Biochemist: The target is a helix-turn-helix protein: MLRCVFIKLREVHIDTDSMLRYDYKEFSAALGKRVKLMRKERGLTLRALVVQHGFHLTQIQRIEKGDGVSVPTLLRIAEVFQIPVEKLIAGLGLVEGGGSRSKSSKK

The starting minibinder is: PRELRDAIRNLADRNYLEILDVYDAALDRIDEVTGGDDPRVDRMRKRAEDRYDEAHRRGDKLAGAREYGRTLLSILEEVESQ

In silico complex, binder last:
């Protein structure tokens, strides 16, 4: 076991043929667009989010621009929209190469 | 568009909550004109956001809101002049 791990660290990484791959920048950009779309569909103004839901103005703007979001804030957004968080993030950030041969490198 | 720019110019006469409503409309207009993806606009917005956060941290959220509004006005004037 230890000899196999040592050899793999120096020579070859184990490859998995069906590994899921995510890109955080793509995830964050798509989330931002989705958040803005859902907010507008619901008629939620920036005033409403700041006053009624306790968001900071620039927090909302950064999220909608695709700068990313903390997990606590993501959960709060899902609560505001009254949808499960898995629906809010469904399908985001997956890269096309997830179903193709992946590289031999690990990590 | 002219009414929106005039509202931004008059931010000194608005309370903080009224300013938020003006920003919502201004950001929508910028996105409409630029298609939502303009690197120069993005850089200007990021700088404005950082300045707003700094003013907010020092307890001066109204001044920060007004500074952010001036940046939005500059963006609107630039993108609509093209």
């Amino acid at each position: 076991m230890l000899r196999c791990v040592f050899i793999k660290l120096r020579e070859v990484h184990i490859d998995t043929d069906s590994m899921l791959r995510y890109d955080y920048k793509e995830f964050s950009a798509a989330l931002g667009k989705r958040v803005k779309l859902m907010r507008k569909e619901r008629g939620l103004t920036l005033r409403a989010l700041v006053v009624q839901h306790g968001f900071h103005l620039t927090q909302i703007q950064r999220i909608e621009k695709g700068d990313g979001v903390s997990v606590p804030t993501l959960l709060r957004i899902a609560e505001v929209f009254q949808i499960p968080v898995e629906k809010l993030i469904a399908g985001l950030g997956l890269v096309e190469g997830g179903g193709s041969r992946s590289k031999s490198s690990k990590k | 568009p002219r009414e929106l720019r005039d509202a931004i110019r008059n931010l000194a006469d608005r309370n903080y909550l009224e300013i938020l409503d003006v920003y919502d409309a201004a950001l929508d207009r910028i996105d409409e004109v630029t298609g939502g993806d303009d690197p120069r606009v993005d850089r200007m917005r990021k700088r404005a956001e950082d300045r707003y956060d700094e003013a907010h941290r020092r307890g001066d959220k109204l001044a920060g809101a007004r500074e952010y509004g001036r940046t939005l006005l500059s963006i609107l004037e630039e993108v609509e002049s093209q």

Structural biologist: All the structures and binding effects here come from computation, not measurement.

Biochemist: After D28->W and D53->T, does the binder hold the target more or less avidly?

Structural biologist: Less avidly, the predictions say, so the start remains our reference. Binder D28 forms salt bridges with target K36 and K40, while D53 pairs with target R62 and hydrogen-bonds to T58. The variant has no reliable placement. Losing those charges may be why, but neither change can be blamed alone.

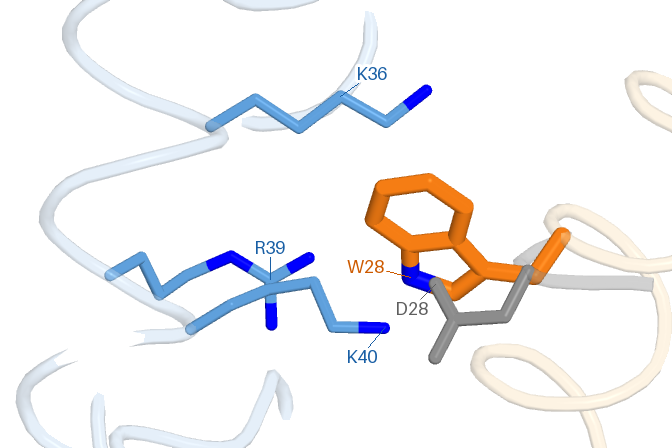
D28->W near target K36, R39 and K40, with the old side chain gray, the new one orange and target residues blue. Only one of the repeated predictions is pictured each time, with dashes for its possible hydrogen bonds; the text goes by what most predictions agree on, which may be fewer bonds.

Biochemist: Give me a call on K46->R with H56->Y: keep, cut, or indifferent?

Structural biologist: Keep; predicted binding improves, and this becomes the reference. Binder K46 only grazes target K65, whereas arginine forms a salt bridge with target D67, though near K65's like charge. Binder Y56 still rests against target H56, without the histidine's hydrogen bond. Either change could supply the gain.

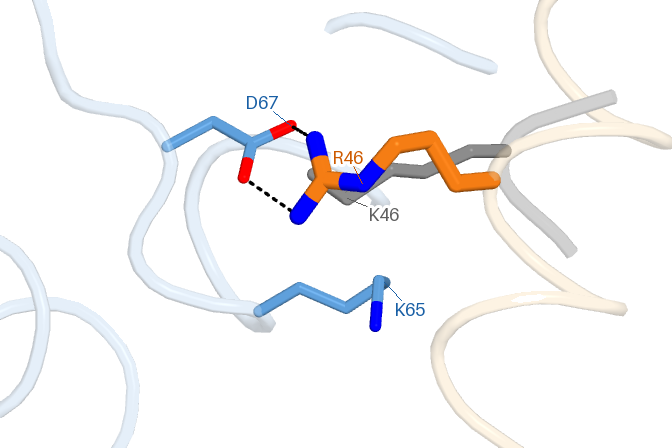
K46->R beside target K65 and D67.

Biochemist: Is binding better after L20->F and Y52->S, or not?

Structural biologist: It's predicted to be far worse. Binder L20 nestles against target R47, V50 and L57, and binder Y52 against target L57 and T58. The variant cannot be placed with confidence. Phenylalanine may crowd that patch, or serine may leave too much of it uncovered.

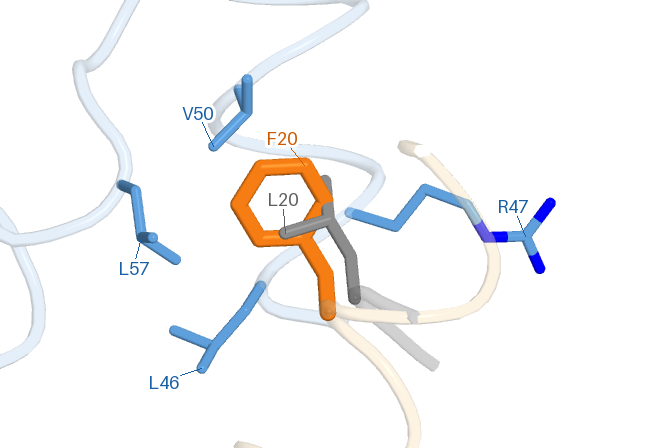
L20->F among target L46, R47, V50 and L57.

Biochemist: Tell me whether D50->Q with D53->E raises, lowers, or preserves binding.

Structural biologist: Lowers it, as modelled. Both binder aspartates pair with target R62. Glutamine makes no lasting contact, and glutamate keeps the hydrogen bond to target T58 but misses R62. Since glutamate is still acidic, side-chain length seems to matter for that bridge.

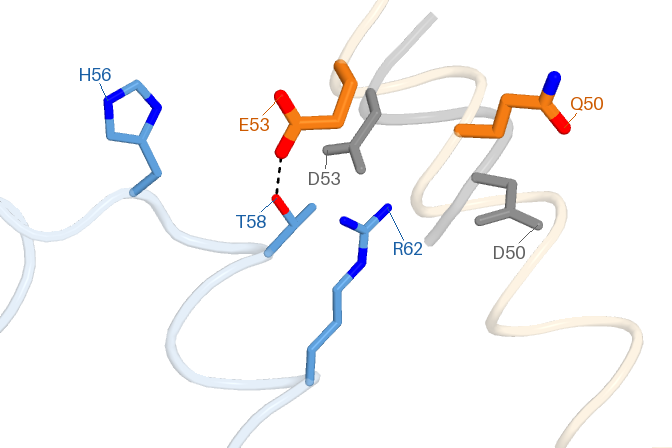
D50->Q and D53->E near target H56, T58 and R62.

Biochemist: Would L17->D with D24->I disrupt binding?

Structural biologist: Yes, severely in the prediction, which finds no dependable bound arrangement. Binder L17 lies against target R47 and shares a backbone hydrogen bond with it. Binder D24 bridges target R39 and K40 and hydrogen-bonds to the backbone of target L46. Isoleucine's side chain can form none of those bonds, a plausible cause, though L17->D may contribute.

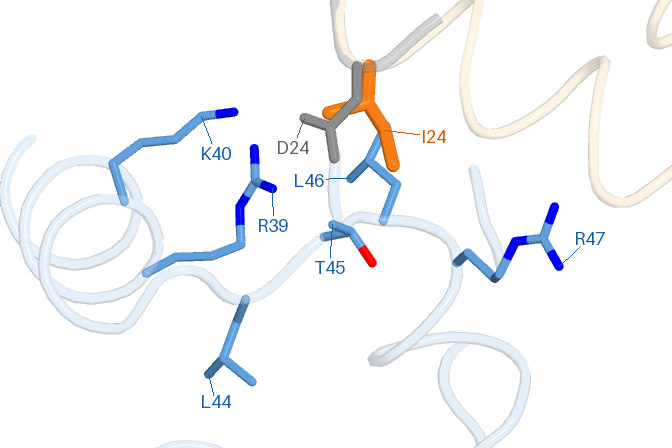
D24->I, overlaid on the reference pose, near target R39, K40 and L46.

Biochemist: With D24->P and D31->R, is binding tightened or loosened?

Structural biologist: Greatly loosened, by the look of the prediction, and the binder's position becomes uncertain. Proline removes the binder's D24 carboxylate and may distort its second helix. Binder D31 pairs with target K36, which arginine would probably repel.

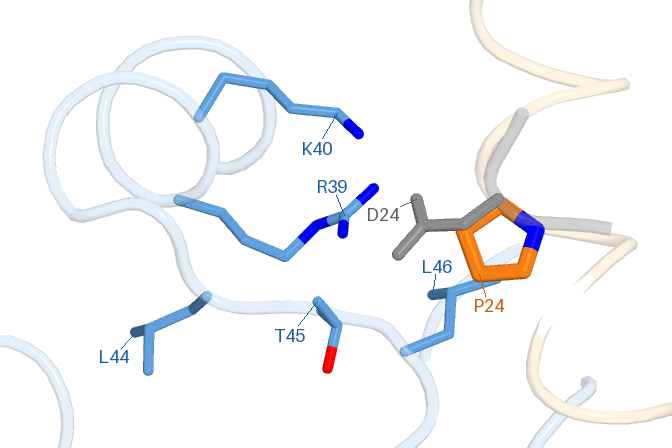
D24->P, superposed on the reference pose, near target R39, K40 and L46.

Biochemist: After Y16->I and D37->R, is binding more or less avid?

Structural biologist: Less avid, as computed. Neither binder position, 16 in the second helix or 37 in a loop, touches the target consistently before or after. Binder L17 even gains contact with target V51, so the contacts don't explain the decline.

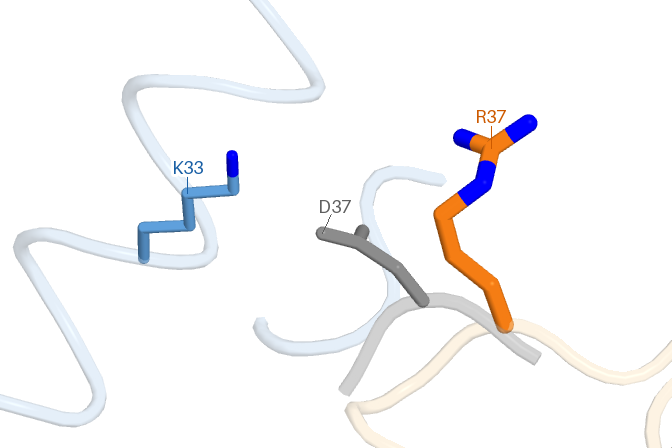
D37->R with target K33.

Biochemist: What's your call on D21->Y: keep, cut, or indifferent?

Structural biologist: Cut; predicted binding worsens sharply. Binder D21, in the second helix, forms a salt bridge with target R47, and with tyrosine there no convincing complex emerges. This change stands alone, suggesting that the site needs the negative charge, cannot accommodate the ring, or both.

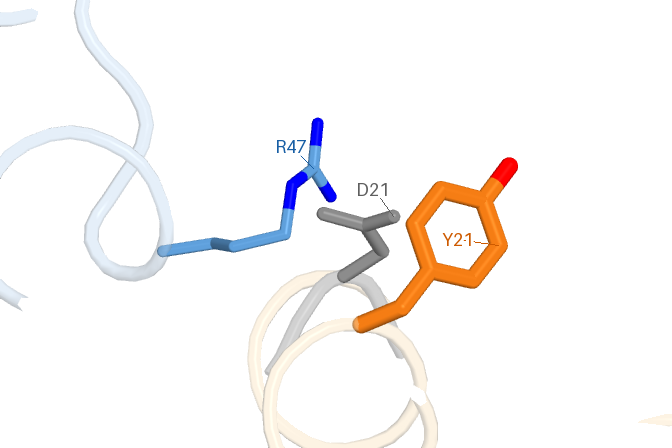
D21->Y beside target R47.

Biochemist: Is binding better after D50->P, or not?

Structural biologist: No, it's predicted to be worse. The salt bridge to target R62 disappears. Binder L27 also loses contact with target Q61, and binder E49 with target T58, while binder L17 picks up target V51. That spread suggests proline disturbs the third helix besides removing a charge.

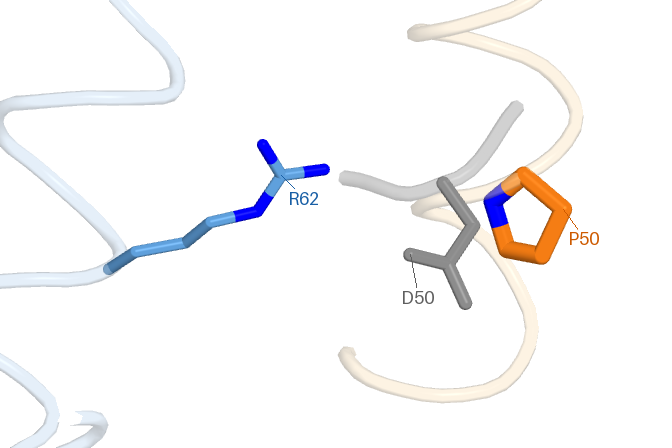
D50->P near target R62.

Biochemist: Does D31->N raise, lower, or preserve binding?

Structural biologist: Lowers it, in the prediction. Binder D31 has a salt bridge to target K36, which asparagine merely brushes. The two side chains are nearly the same size, so the charge is probably what counts.

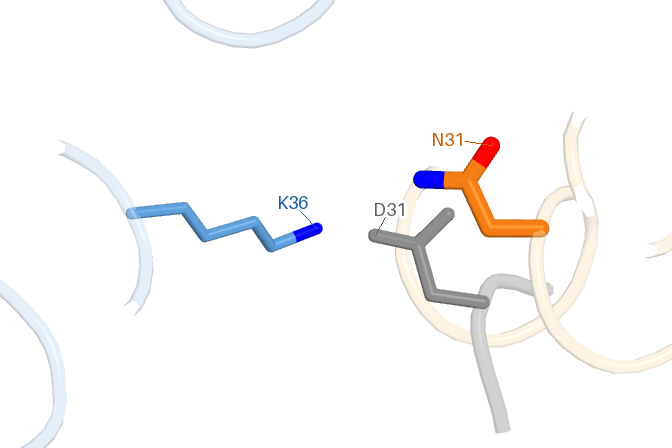
D31->N beside target K36.

Biochemist: Would D50->A with D53->M disrupt binding?

Structural biologist: Yes, binding is expected to weaken. Both salt bridges to target R62 go, along with the hydrogen bond to target T58. Alanine finds no steady partner and methionine only skims T58, so nonpolar side chains seem poor substitutes for this acidic pair.

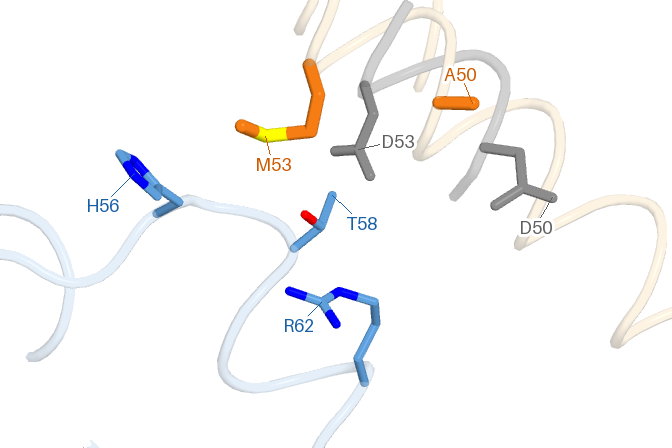
D50->A and D53->M near target H56, T58 and R62.

Biochemist: With R46->D, is binding tightened or loosened?

Structural biologist: Tightened, going by the prediction, and this is now the reference. Binder R46 pairs with target D67 but sits near the positive K65. Aspartate reverses that, pairing with K65 while sitting near D67. A like-charge encounter between binder R45 and target K65 also disappears, so satisfying K65 may be the better trade.

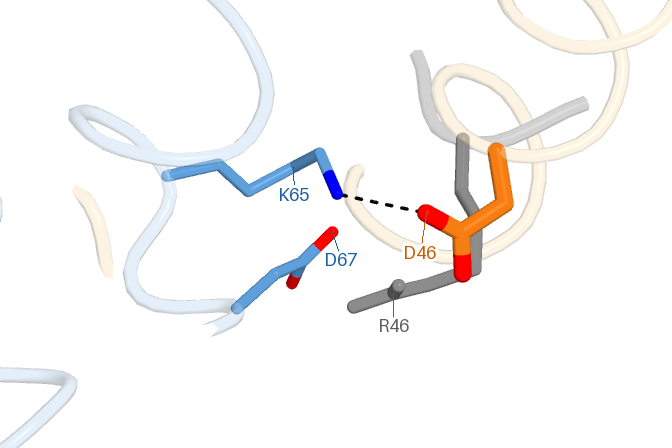
R46->D beside target K65 and D67.

Biochemist: After L27->K and D31->I, does it bind more or less avidly?

Structural biologist: Far less avidly, as modelled, with no trustworthy placement. Binder L27 leans on target Q61, and binder D31 pairs with target K36. Adding a positive charge and removing a negative one probably suits this basic surface badly, though their effects can't be separated.

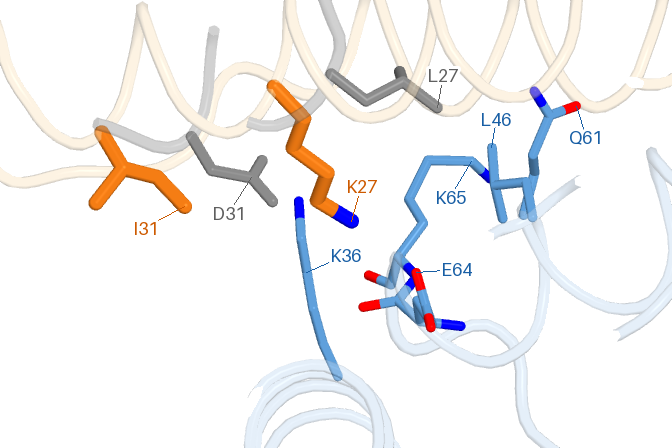
L27->K and D31->I, overlaid on the reference pose, near target K36, L46, Q61, E64 and K65.

Biochemist: Keep, cut, or indifferent on D24->Y with R45->Q?

Structural biologist: Cut; computed binding is much worse, and the bound geometry is unresolved. Tyrosine cannot reproduce binder D24's salt bridges to target R39 and K40, and may be too bulky beside target L46. Binder R45 lies against target K65, so replacing it could cost something too.

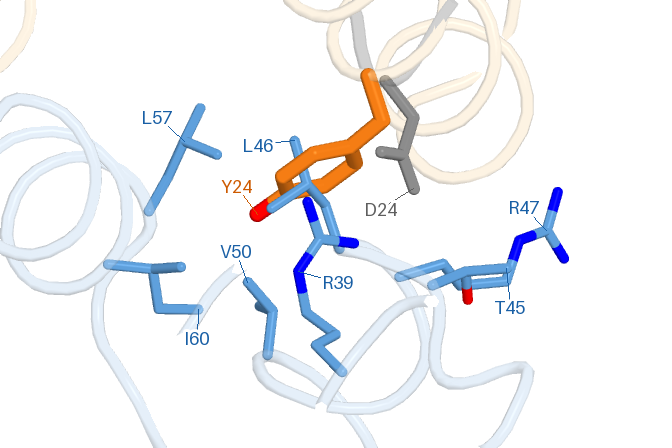
D24->Y, superposed on the reference pose, near target R39, L46, R47 and L57.

Biochemist: Is binding better after Y23->S, or not?

Structural biologist: Better, yes, in the prediction, making this the reference. Binder Y23, in the second helix, presses against target L57, whereas serine only lightly touches target L46 and Q61. The contacts don't explain the gain; perhaps removing the ring lets its neighbors settle more comfortably.

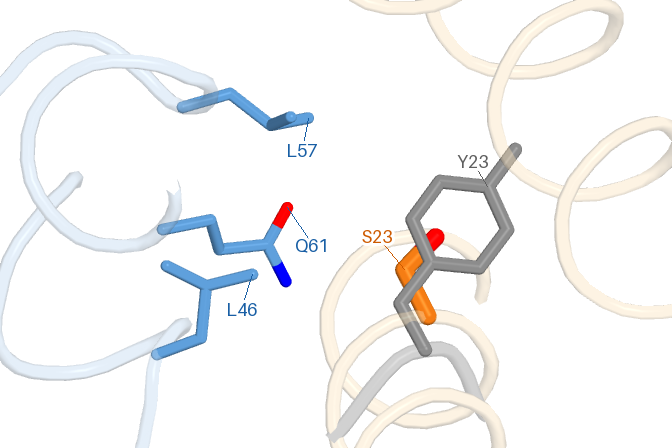
Y23->S near target L46, L57 and Q61.

Biochemist: Say whether D24->N with Y68->F raises, lowers, or preserves binding.

Structural biologist: Lowers it greatly, as computed. Binder N24 loses the aspartate's links to target R39, K40 and L46, and just grazes L57. Binder Y68, in the fourth helix, touches target L57 and hydrogen-bonds to Q61, while phenylalanine holds no steady contact. Both changes roughly preserve shape, which points to the lost charge, the lost hydroxyl, or both.

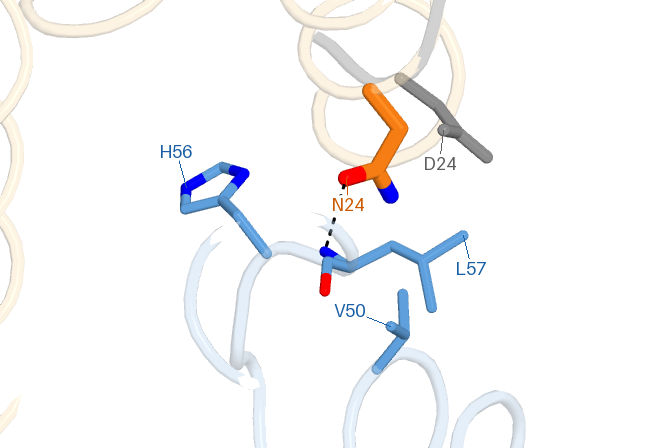
D24->N, with the old binder overlaid on the new pose, near target V50, H56 and L57.

Biochemist: Would E49->F disrupt binding?

Structural biologist: Yes, predicted binding falls. Binder E49 forms salt bridges with target R62 and K65; phenylalanine lies against both, plus T58 and Q61, but offers no charge. Binder D50 also loses its bridge to target R62, binder L20 its contact with target R47, and binder D24 its hydrogen bond to target L46. New bridges from binder D37 and D42 to target K33 and K65, respectively, apparently don't compensate.

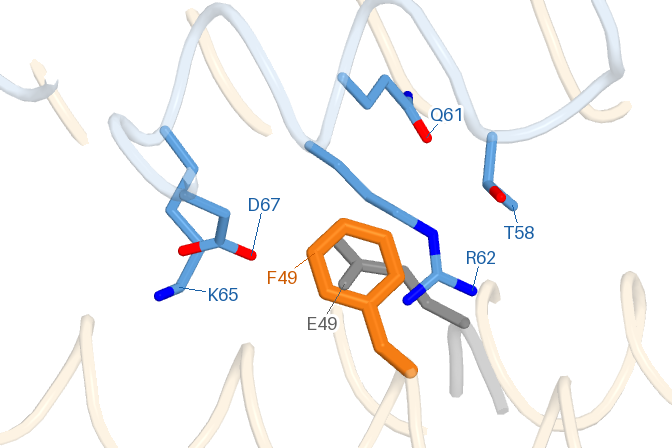
E49->F among target T58, Q61, R62, K65 and D67.

Biochemist: Which design comes out best overall?

Structural biologist: The one carrying Y23->S, K46->D and H56->Y relative to the start: PRELRDAIRNLADRNYLEILDVSDAALDRIDEVTGGDDPRVDRMRDRAEDRYDEAYRRGDKLAGAREYGRTLLSILEEVESQ

It is predicted to bind far better than the starting design, with a confidently modelled interface.

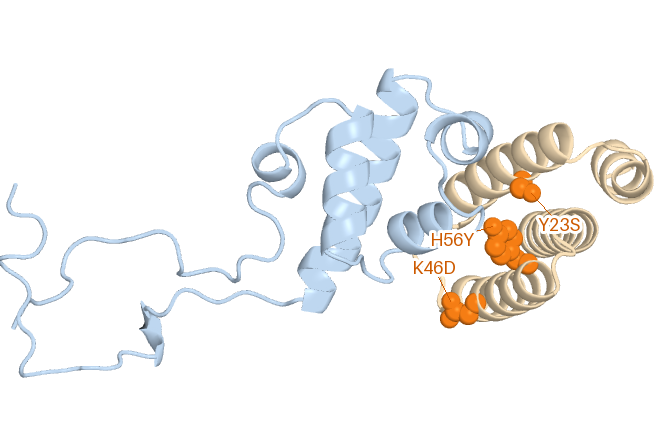
The whole final complex, with the target pale blue, the binder pale orange and side chains that differ from the start as orange spheres.

Biochemist: So what does this target want from a binder?

Structural biologist: The predictions favor acidic side chains facing its lysines and arginines. On the binder's second helix, D21 meets target R47, D24 meets R39, K40 and the L46 backbone, D28 meets K36 and K40, and D31 meets K36. On the third, binder D46 and E49 pair with target K65, and binder E49, D50 and D53 with target R62. Single changes support the acids at 21, 31, 46, 49 and 50, although proline complicates the case at 50. Every variant replacing D24 fares far worse, but each carries a second change.

Alongside those charges, the favored binder keeps L20 and Y52 against target L57, and L27 and Y68 against target Q61. Serine is preferred to tyrosine at binder position 23, while tyrosine at 56 is supported only as part of a pair.

The predictions argue against neutralizing or reversing the interface acids, swapping them for aromatic rings, or putting proline in the contacting helices. Even a change as modest as aspartate to asparagine can cost a salt bridge here.